A tryptophan on a surface loop marked the site on the target, a bacterial cyclophilin-like domain-containing protein. Next to it lay a proline, and nearby were several aromatic and charged side chains. The binder was a 120-residue nanobody (VHH), numbered here sequentially along its chain rather than by an antibody scheme. Every structure and every effect on binding was computed, and none was measured.

Target sequence: MKIQLSAGQTVLTATLLDNPTSRDFMALLPLTLTLKDYARTEKISDPPRKLSTEGAPPGSNASAGDITLYAPWGNLAIFYKDFGYASGLIPLGRIDSGVDMLAHLEGDVTFERIED

Starting nanobody: QWQLVESGGGLVQAGGSLRLSCTASGFTFSTYPMAWYRQTAGNEREWVAFIKSDGQTNYAKSVKGRFTISRDNAKNTVYLQMNSLKPEDTAVYYCATASKDEDYAREFHWGQGTPVTVSS

Structure prediction before any mutation:
Amino acid sequence: MKIQLSAGQTVLTATLLDNPTSRDFMALLPLTLTLKDYARTEKISDPPRKLSTEGAPPGSNASAGDITLYAPWGNLAIFYKDFGYASGLIPLGRIDSGVDMLAHLEGDVTFERIED
Amino acid sequence: QWQLVESGGGLVQAGGSLRLSCTASGFTFSTYPMAWYRQTAGNEREWVAFIKSDGQTNYAKSVKGRFTISRDNAKNTVYLQMNSLKPEDTAVYYCATASKDEDYAREFHWGQGTPVTVSS
């Protein structure tokens, strides 16, 4: 499943995994979220509703480019630096290319489905 | 000085209940999120339950419906009521808080831990 992230002239693509959480996120698209920086490792935002955690692992590792849901707070987290293991972290997918540009995105980002 | 002191751990039979407490000092407790984590030997600490300053809660799937996190801001205390305990709940349980009023925290101040053993 392919999606696009766009902010102004910046466009990134990402590939989502096929799991209950990622399908729940896909159901919200098209969606505009305000991204903000957290800890100089990731961009975060709250989805407009809670996403399913059915079948999720107890935690996962995060690497630069990973798109995740952090279940304890219910926020979307998109990493642009390696972080490592976090309990409650659910993988959704990965940025295909342009992870470096993610660090510089601030404000509103539009997520939408695209064809492969 | 930030201090978190857990109590209430012990040995209990499967199916039993325990209530953990964590008393906090050295910060404005009422504005901070609180959490319980647990750790078994050789494994990472795993989140168990979160409670925001406004009282909203979230639980790990493995404990949802069995465990209840609550807080008493007048006593600077967070609780974990653990019901229907299973041997798999055996762990050292840690109280945690974020460094400041930061709702998205993944780095915490930790207590010393309180051991819980659930025998079959």

In the starting model, the target's W73 was surrounded by all three CDRs. The nanobody's P33, F50 and K52 rested against it, while D103 and A105 made backbone hydrogen bonds to it. Framework residues E44 and W47 covered the target's Y85 and its A71, P72, S87 and G88, respectively, and CDR3 spread around the target's Y38. This design was the first lead, and each edit was made on whichever design led at the time.

R106D, in CDR3, was predicted to destabilize the complex. The arginine had lain against the target's Y38, Y70 and F83 and formed a salt bridge with its E42. Aspartate is much shorter and would bring a negative charge toward that glutamate, a likely source of the penalty. The variant could not be placed on the target with confidence, so its own contacts were unknown.

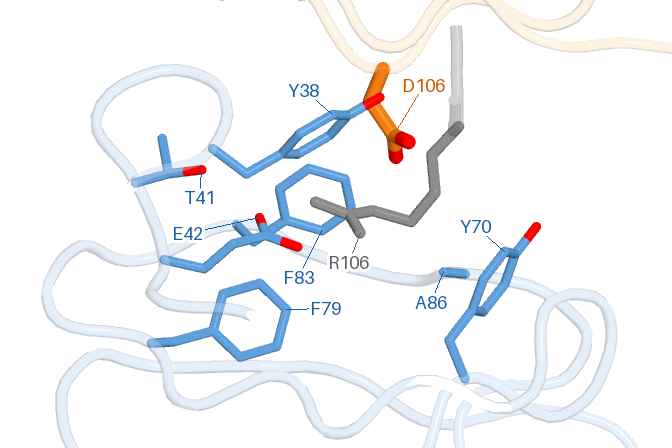
R106D is shown with the old side chain in gray, the new one in orange, and target residues including Y38, E42, Y70 and F83 in blue. Dashes in these pictures mark polar contacts in a single prediction; the discussion ignores those that don't recur across predictions.

Y104F, also in CDR3, scored below the current lead. The tyrosine had packed against the target's Y38, I44, D46 and N75 and hydrogen-bonded to D46. Phenylalanine keeps the ring and drops only the hydroxyl, which suggested that the hydrogen bond mattered in this design, although no reliable model of the variant was obtained to confirm it.

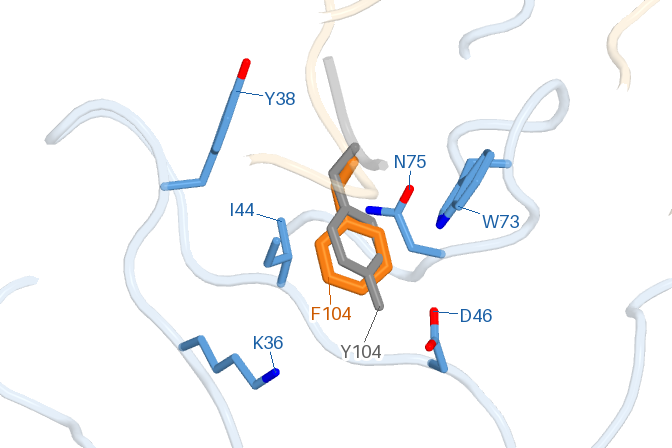
Y104F is shown among target residues Y38, I44, D46 and N75.

With A105E, predicted affinity was lower. This CDR3 alanine had contributed a backbone hydrogen bond to the target's W73, which a glutamate could in principle also make. The new binding mode was uncertain, but a longer, charged side chain may have been hard to fit where the loop ran so close to the target.

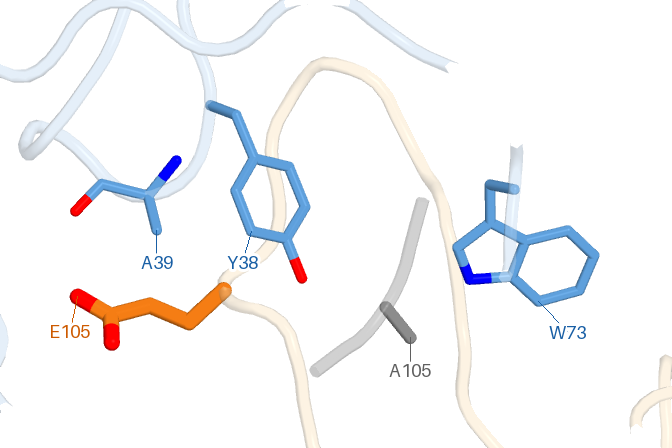
A105E is laid onto the earlier design's pose, near target residues Y38, A39 and W73.

The R106Y design underperformed the current lead in silico by a wide margin. A tyrosine might seem suited to the target's aromatic Y38, Y70 and F83, but it cannot replace the arginine's salt bridge to E42. Its rigid ring may also have fitted poorly where a flexible chain had lain. No dependable pose emerged.

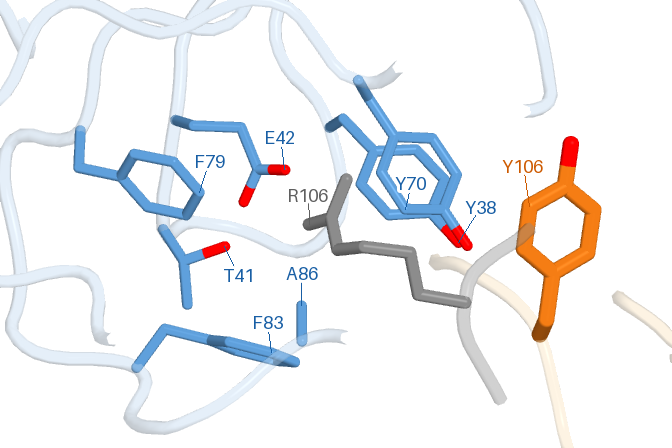
R106Y is overlaid on the earlier pose, with target residues Y38, E42, Y70 and F83.

R106F was predicted to bind far more weakly than the current lead, and its position on the target was unresolved. Where arginine had served both the target's aromatic rings and its E42, phenylalanine offered only a nonpolar surface. Tyrosine and phenylalanine both did badly, so the trouble probably lay with an uncharged ring, whether or not it bore a hydroxyl.

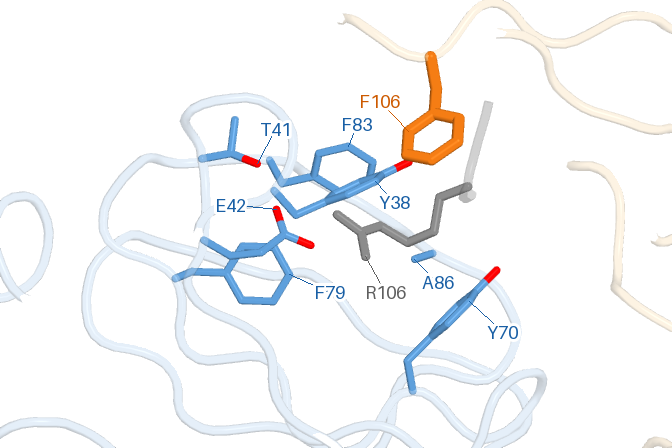
R106F is placed on the earlier pose, beside target residues Y38, E42, Y70 and F83.

A105D scored below the current lead. Without a trustworthy model, it was unclear whether the backbone hydrogen bond to the target's W73 survived. Aspartate is shorter than glutamate and still lost ground, hinting that either negative charge or any bulk beyond alanine's methyl group was unwelcome. The two edits could not separate these explanations.

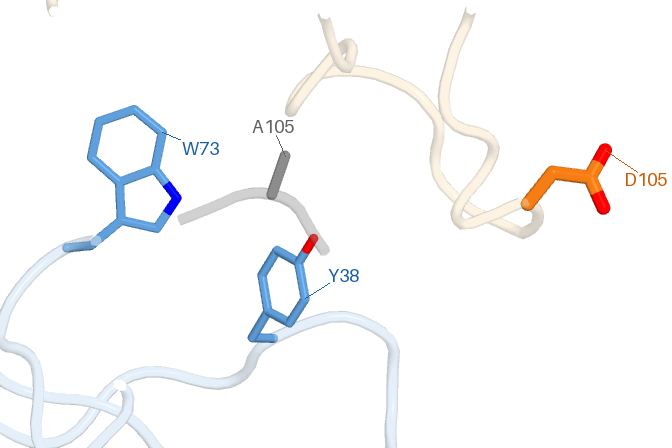
A105D is superimposed on the earlier pose, next to target residues Y38 and W73.

Predicted affinity was lower for R106H. Histidine is polar and can stack with aromatic rings, but it is shorter than arginine and mostly uncharged at neutral pH. It was therefore unlikely to sustain the salt bridge with the target's E42, though the variant's pose was too uncertain to check.

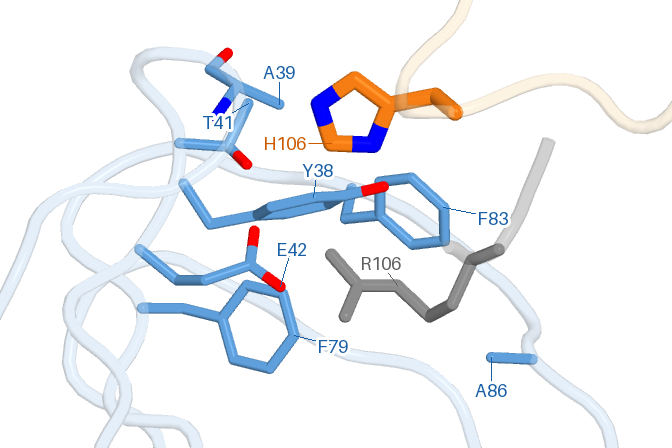
R106H is laid onto the earlier pose, among target residues Y38, E42, F79 and F83.

Y104S was predicted to destabilize the complex. Serine retains a hydroxyl but holds it close to the backbone, probably out of reach of the target's D46, and it has no ring to cover Y38 and I44. The design found no well-defined placement. Together with Y104F, it suggested that the starting arrangement used both the ring and the hydroxyl at its tip.

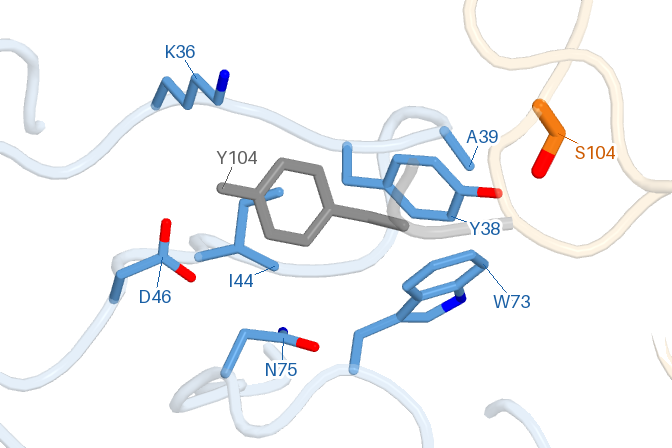
Y104S is overlaid on the earlier pose, with target residues Y38, I44, D46 and N75.

R106S underperformed in silico. A small, neutral side chain could be expected to lose both the charge pairing with the target's E42 and most of the packing against Y38, Y70 and F83. No reliable contacts were available for the serine, but polarity alone appeared insufficient.

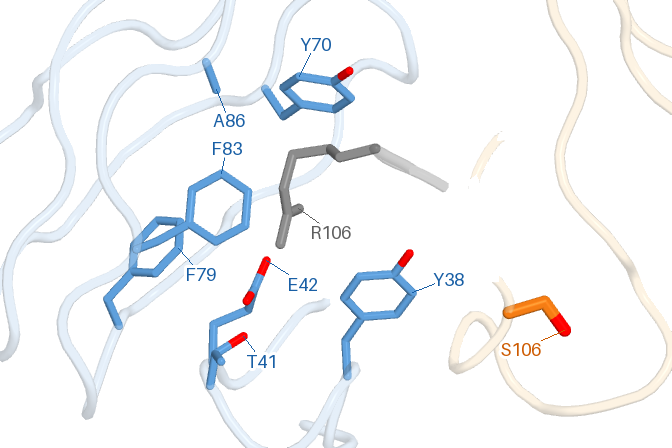
R106S is placed on the earlier pose, near target residues Y38, E42, Y70 and F83.

The R106G design was predicted to bind more weakly, and it too lacked a convincing pose. Glycine removed the side chain that had reached the target's E42 and aromatic cluster, and it may have loosened CDR3. The penalty was smaller than for tyrosine or phenylalanine, as if an ill-fitting ring cost more than an empty space. The starting design remained the current lead.

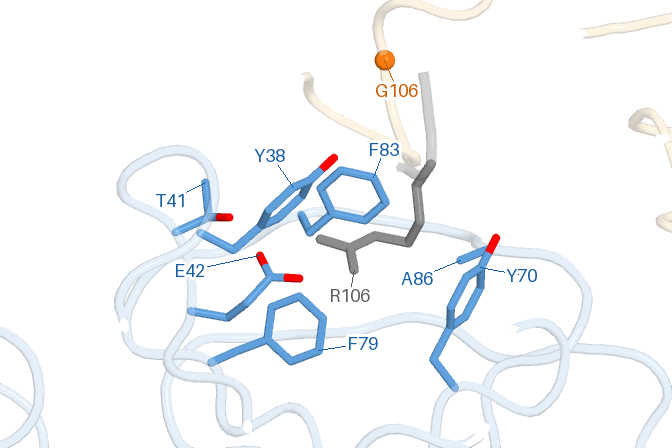
R106G is superimposed on the earlier pose, with target residues Y38, E42, Y70 and F83.

P33Y, in CDR1, was predicted to stabilize the complex and was carried forward. Both proline and tyrosine packed against the target's W73, but tyrosine offers the indole a broader, aromatic surface. The nanobody's K52 also gained a hydrogen bond to the backbone of W73, and either change may have helped. In exchange, N58 lost its hydrogen bond to the target's A71 backbone, D103 lost its backbone bond to W73, and Y104 no longer packed firmly against the target's Y38. An edit in one loop thus seemed to have shifted the other two.

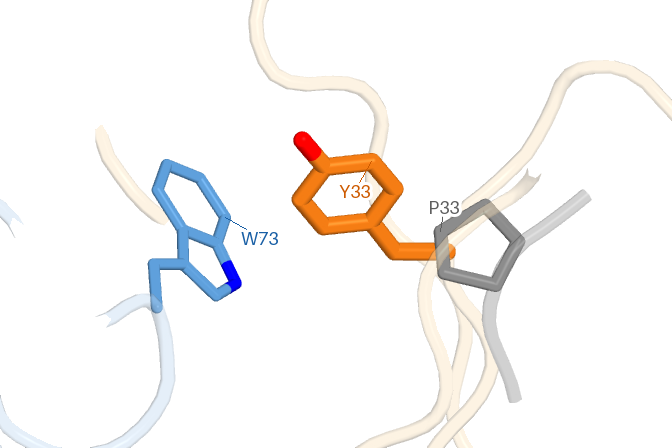
P33Y is shown beside the target's W73.

K100E, in CDR3, scored below the current lead, which now contained Y33. The lysine had made no lasting contact with the target, and the glutamate only grazed the target's Y38. The reversed charge found no partner in this model, but the contacts did not otherwise explain the loss.

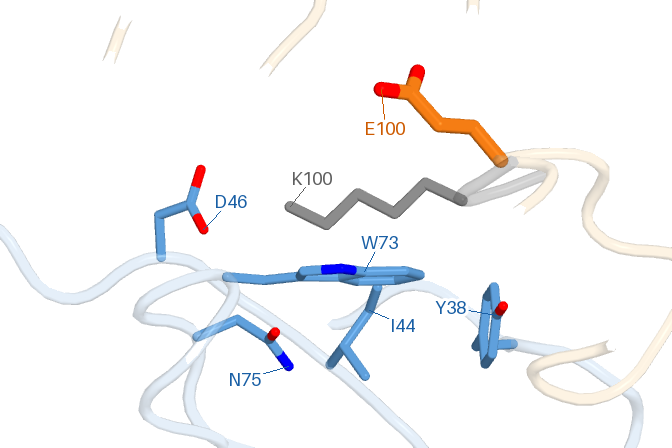
K100E is shown with target residues Y38, I44, D46, W73 and N75.

S99D left predicted affinity essentially unchanged and was not kept. Neither serine nor aspartate at this CDR3 position engaged the target consistently, which fitted a side chain lying outside the interface, where an added charge made little difference.

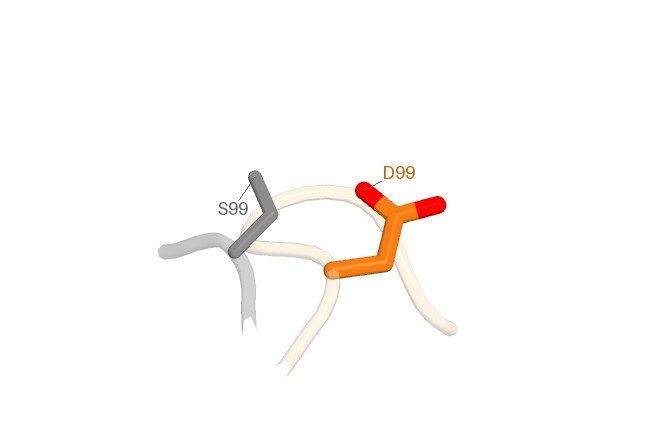
S99D is shown with no target residue close enough to be drawn.

Y104V outperformed the current lead in silico and was carried forward alongside P33Y. In the Y33 background, the tyrosine only brushed the target's Y38 and A39 and no longer had its hydrogen bond to D46. Valine made just a light contact with A39, so no new interaction accounted for the gain. A compact, branched residue may have suited the loop better than a large ring with little left to do. The phenylalanine and serine edits had been made while Y104 was still well engaged, which could explain why they fared differently.

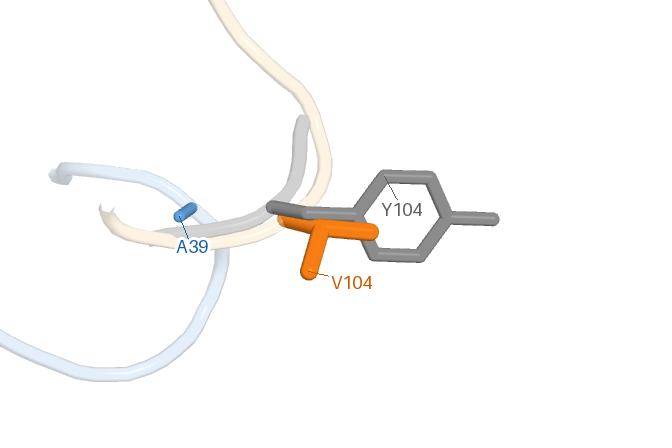
Y104V is shown next to the target's A39.

R106W was predicted to destabilize the complex severely. In the current lead, the arginine still paired with the target's E42 and lay against Y70 and F83, and it also made a backbone hydrogen bond to Y38. The tryptophan variant could not be positioned reliably. As with tyrosine and phenylalanine, the likely cause was a bulky ring combined with the loss of positive charge.

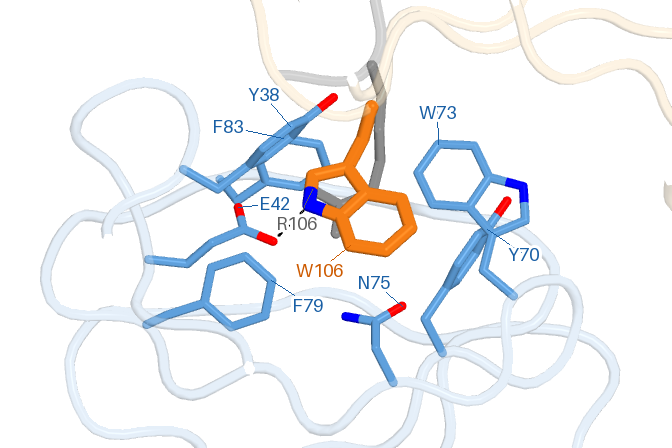
R106W is shown among target residues Y38, E42, Y70, W73 and F83.

With Y33V, predicted affinity was much lower. The tyrosine had rested against the target's W73, whereas valine scarcely reached it. Hydrophobic character alone was apparently not enough, and this CDR1 position seemed to need a side chain shaped to meet the indole.

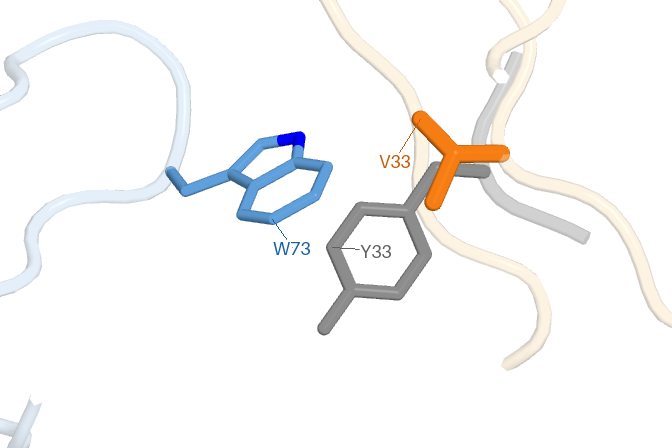
Y33V is shown near the target's W73.

K100E, made this time on the lead containing Y33 and V104, was predicted to bind far more tightly and was kept. The lysine again had no persistent target contact. The glutamate now formed a salt bridge with the target's K36 and packed against I44 and W73, while the nanobody's K52 gained a salt bridge with the target's D46. The only sequence difference from the earlier K100E design was valine in place of tyrosine at 104, so the predicted benefit depended on that change. Plausibly, removing the ring let CDR3 settle so that the glutamate could reach K36.

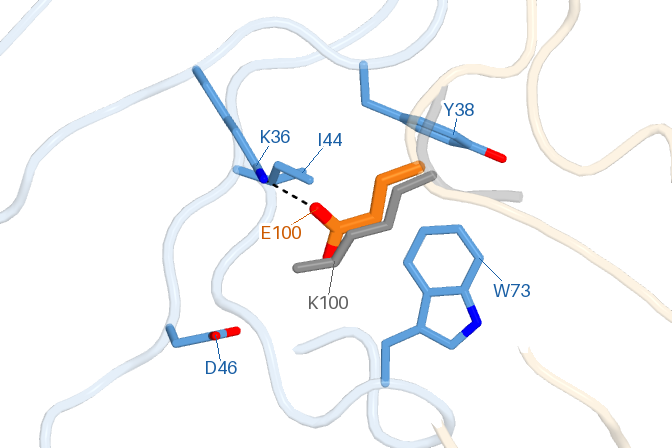
K100E is shown with target residues K36, Y38, I44, D46 and W73.

Y33N scored far below the current lead. Asparagine's small, polar amide was presumably a poor substitute for the ring that had packed against the target's W73, and the variant had no clear binding mode. Even with the added salt bridges in the lead, the modelled interface appeared to depend on that packing.

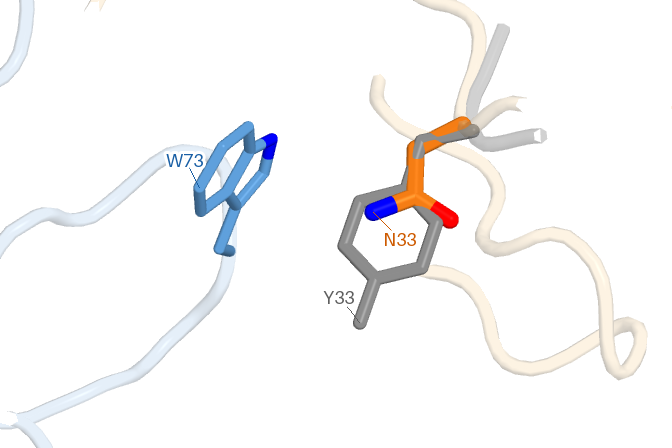
Y33N is shown alongside the target's W73.

The best design overall combined P33Y, Y104V and K100E. It scored far above the start, and its interface was predicted with confidence.

Final nanobody: QWQLVESGGGLVQAGGSLRLSCTASGFTFSTYYMAWYRQTAGNEREWVAFIKSDGQTNYAKSVKGRFTISRDNAKNTVYLQMNSLKPEDTAVYYCATASEDEDVAREFHWGQGTPVTVSS

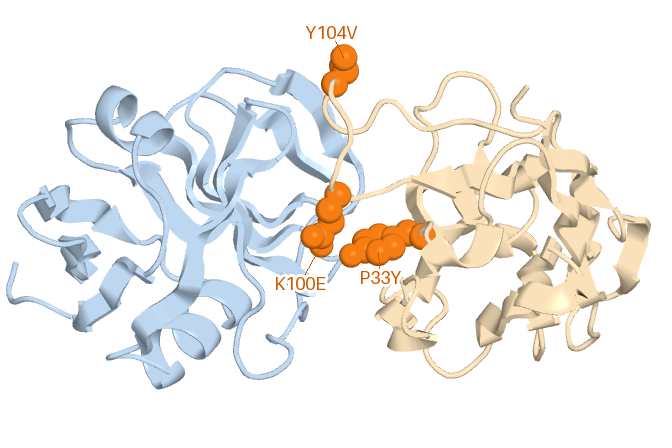
The whole final complex is shown with the target in pale blue, the nanobody in pale orange, and the side chains that differ from the start as orange spheres.

Taken together, the predictions favored a binder that enclosed the target's W73 and paired with the charges nearby. At nanobody position 33 they preferred tyrosine, which joined F50 and K52 around the tryptophan. At 106 they preferred arginine to every replacement tried, probably because it could both lie against the target's Y38, Y70 and F83 and form a salt bridge with E42. They favored glutamate at 100, facing the target's K36, when 104 was valine but not when it was tyrosine, and in that arrangement K52 also paired with the target's D46. The nanobody's W47 and N58 at the target's P72, and E44 at its Y85, were present in both the starting and final interfaces, though no edit tested them.

The predictions disfavored losing the arginine at 106, above all to a large aromatic ring, as well as valine or asparagine at 33. Acidic residues at 105 also did poorly in the starting design, and the alanine retained there ended up against the target's Y38 and F83. For positions 100 and 104, the preferred side chain appeared to depend on the surrounding sequence, so the predictions favored choosing those residues together.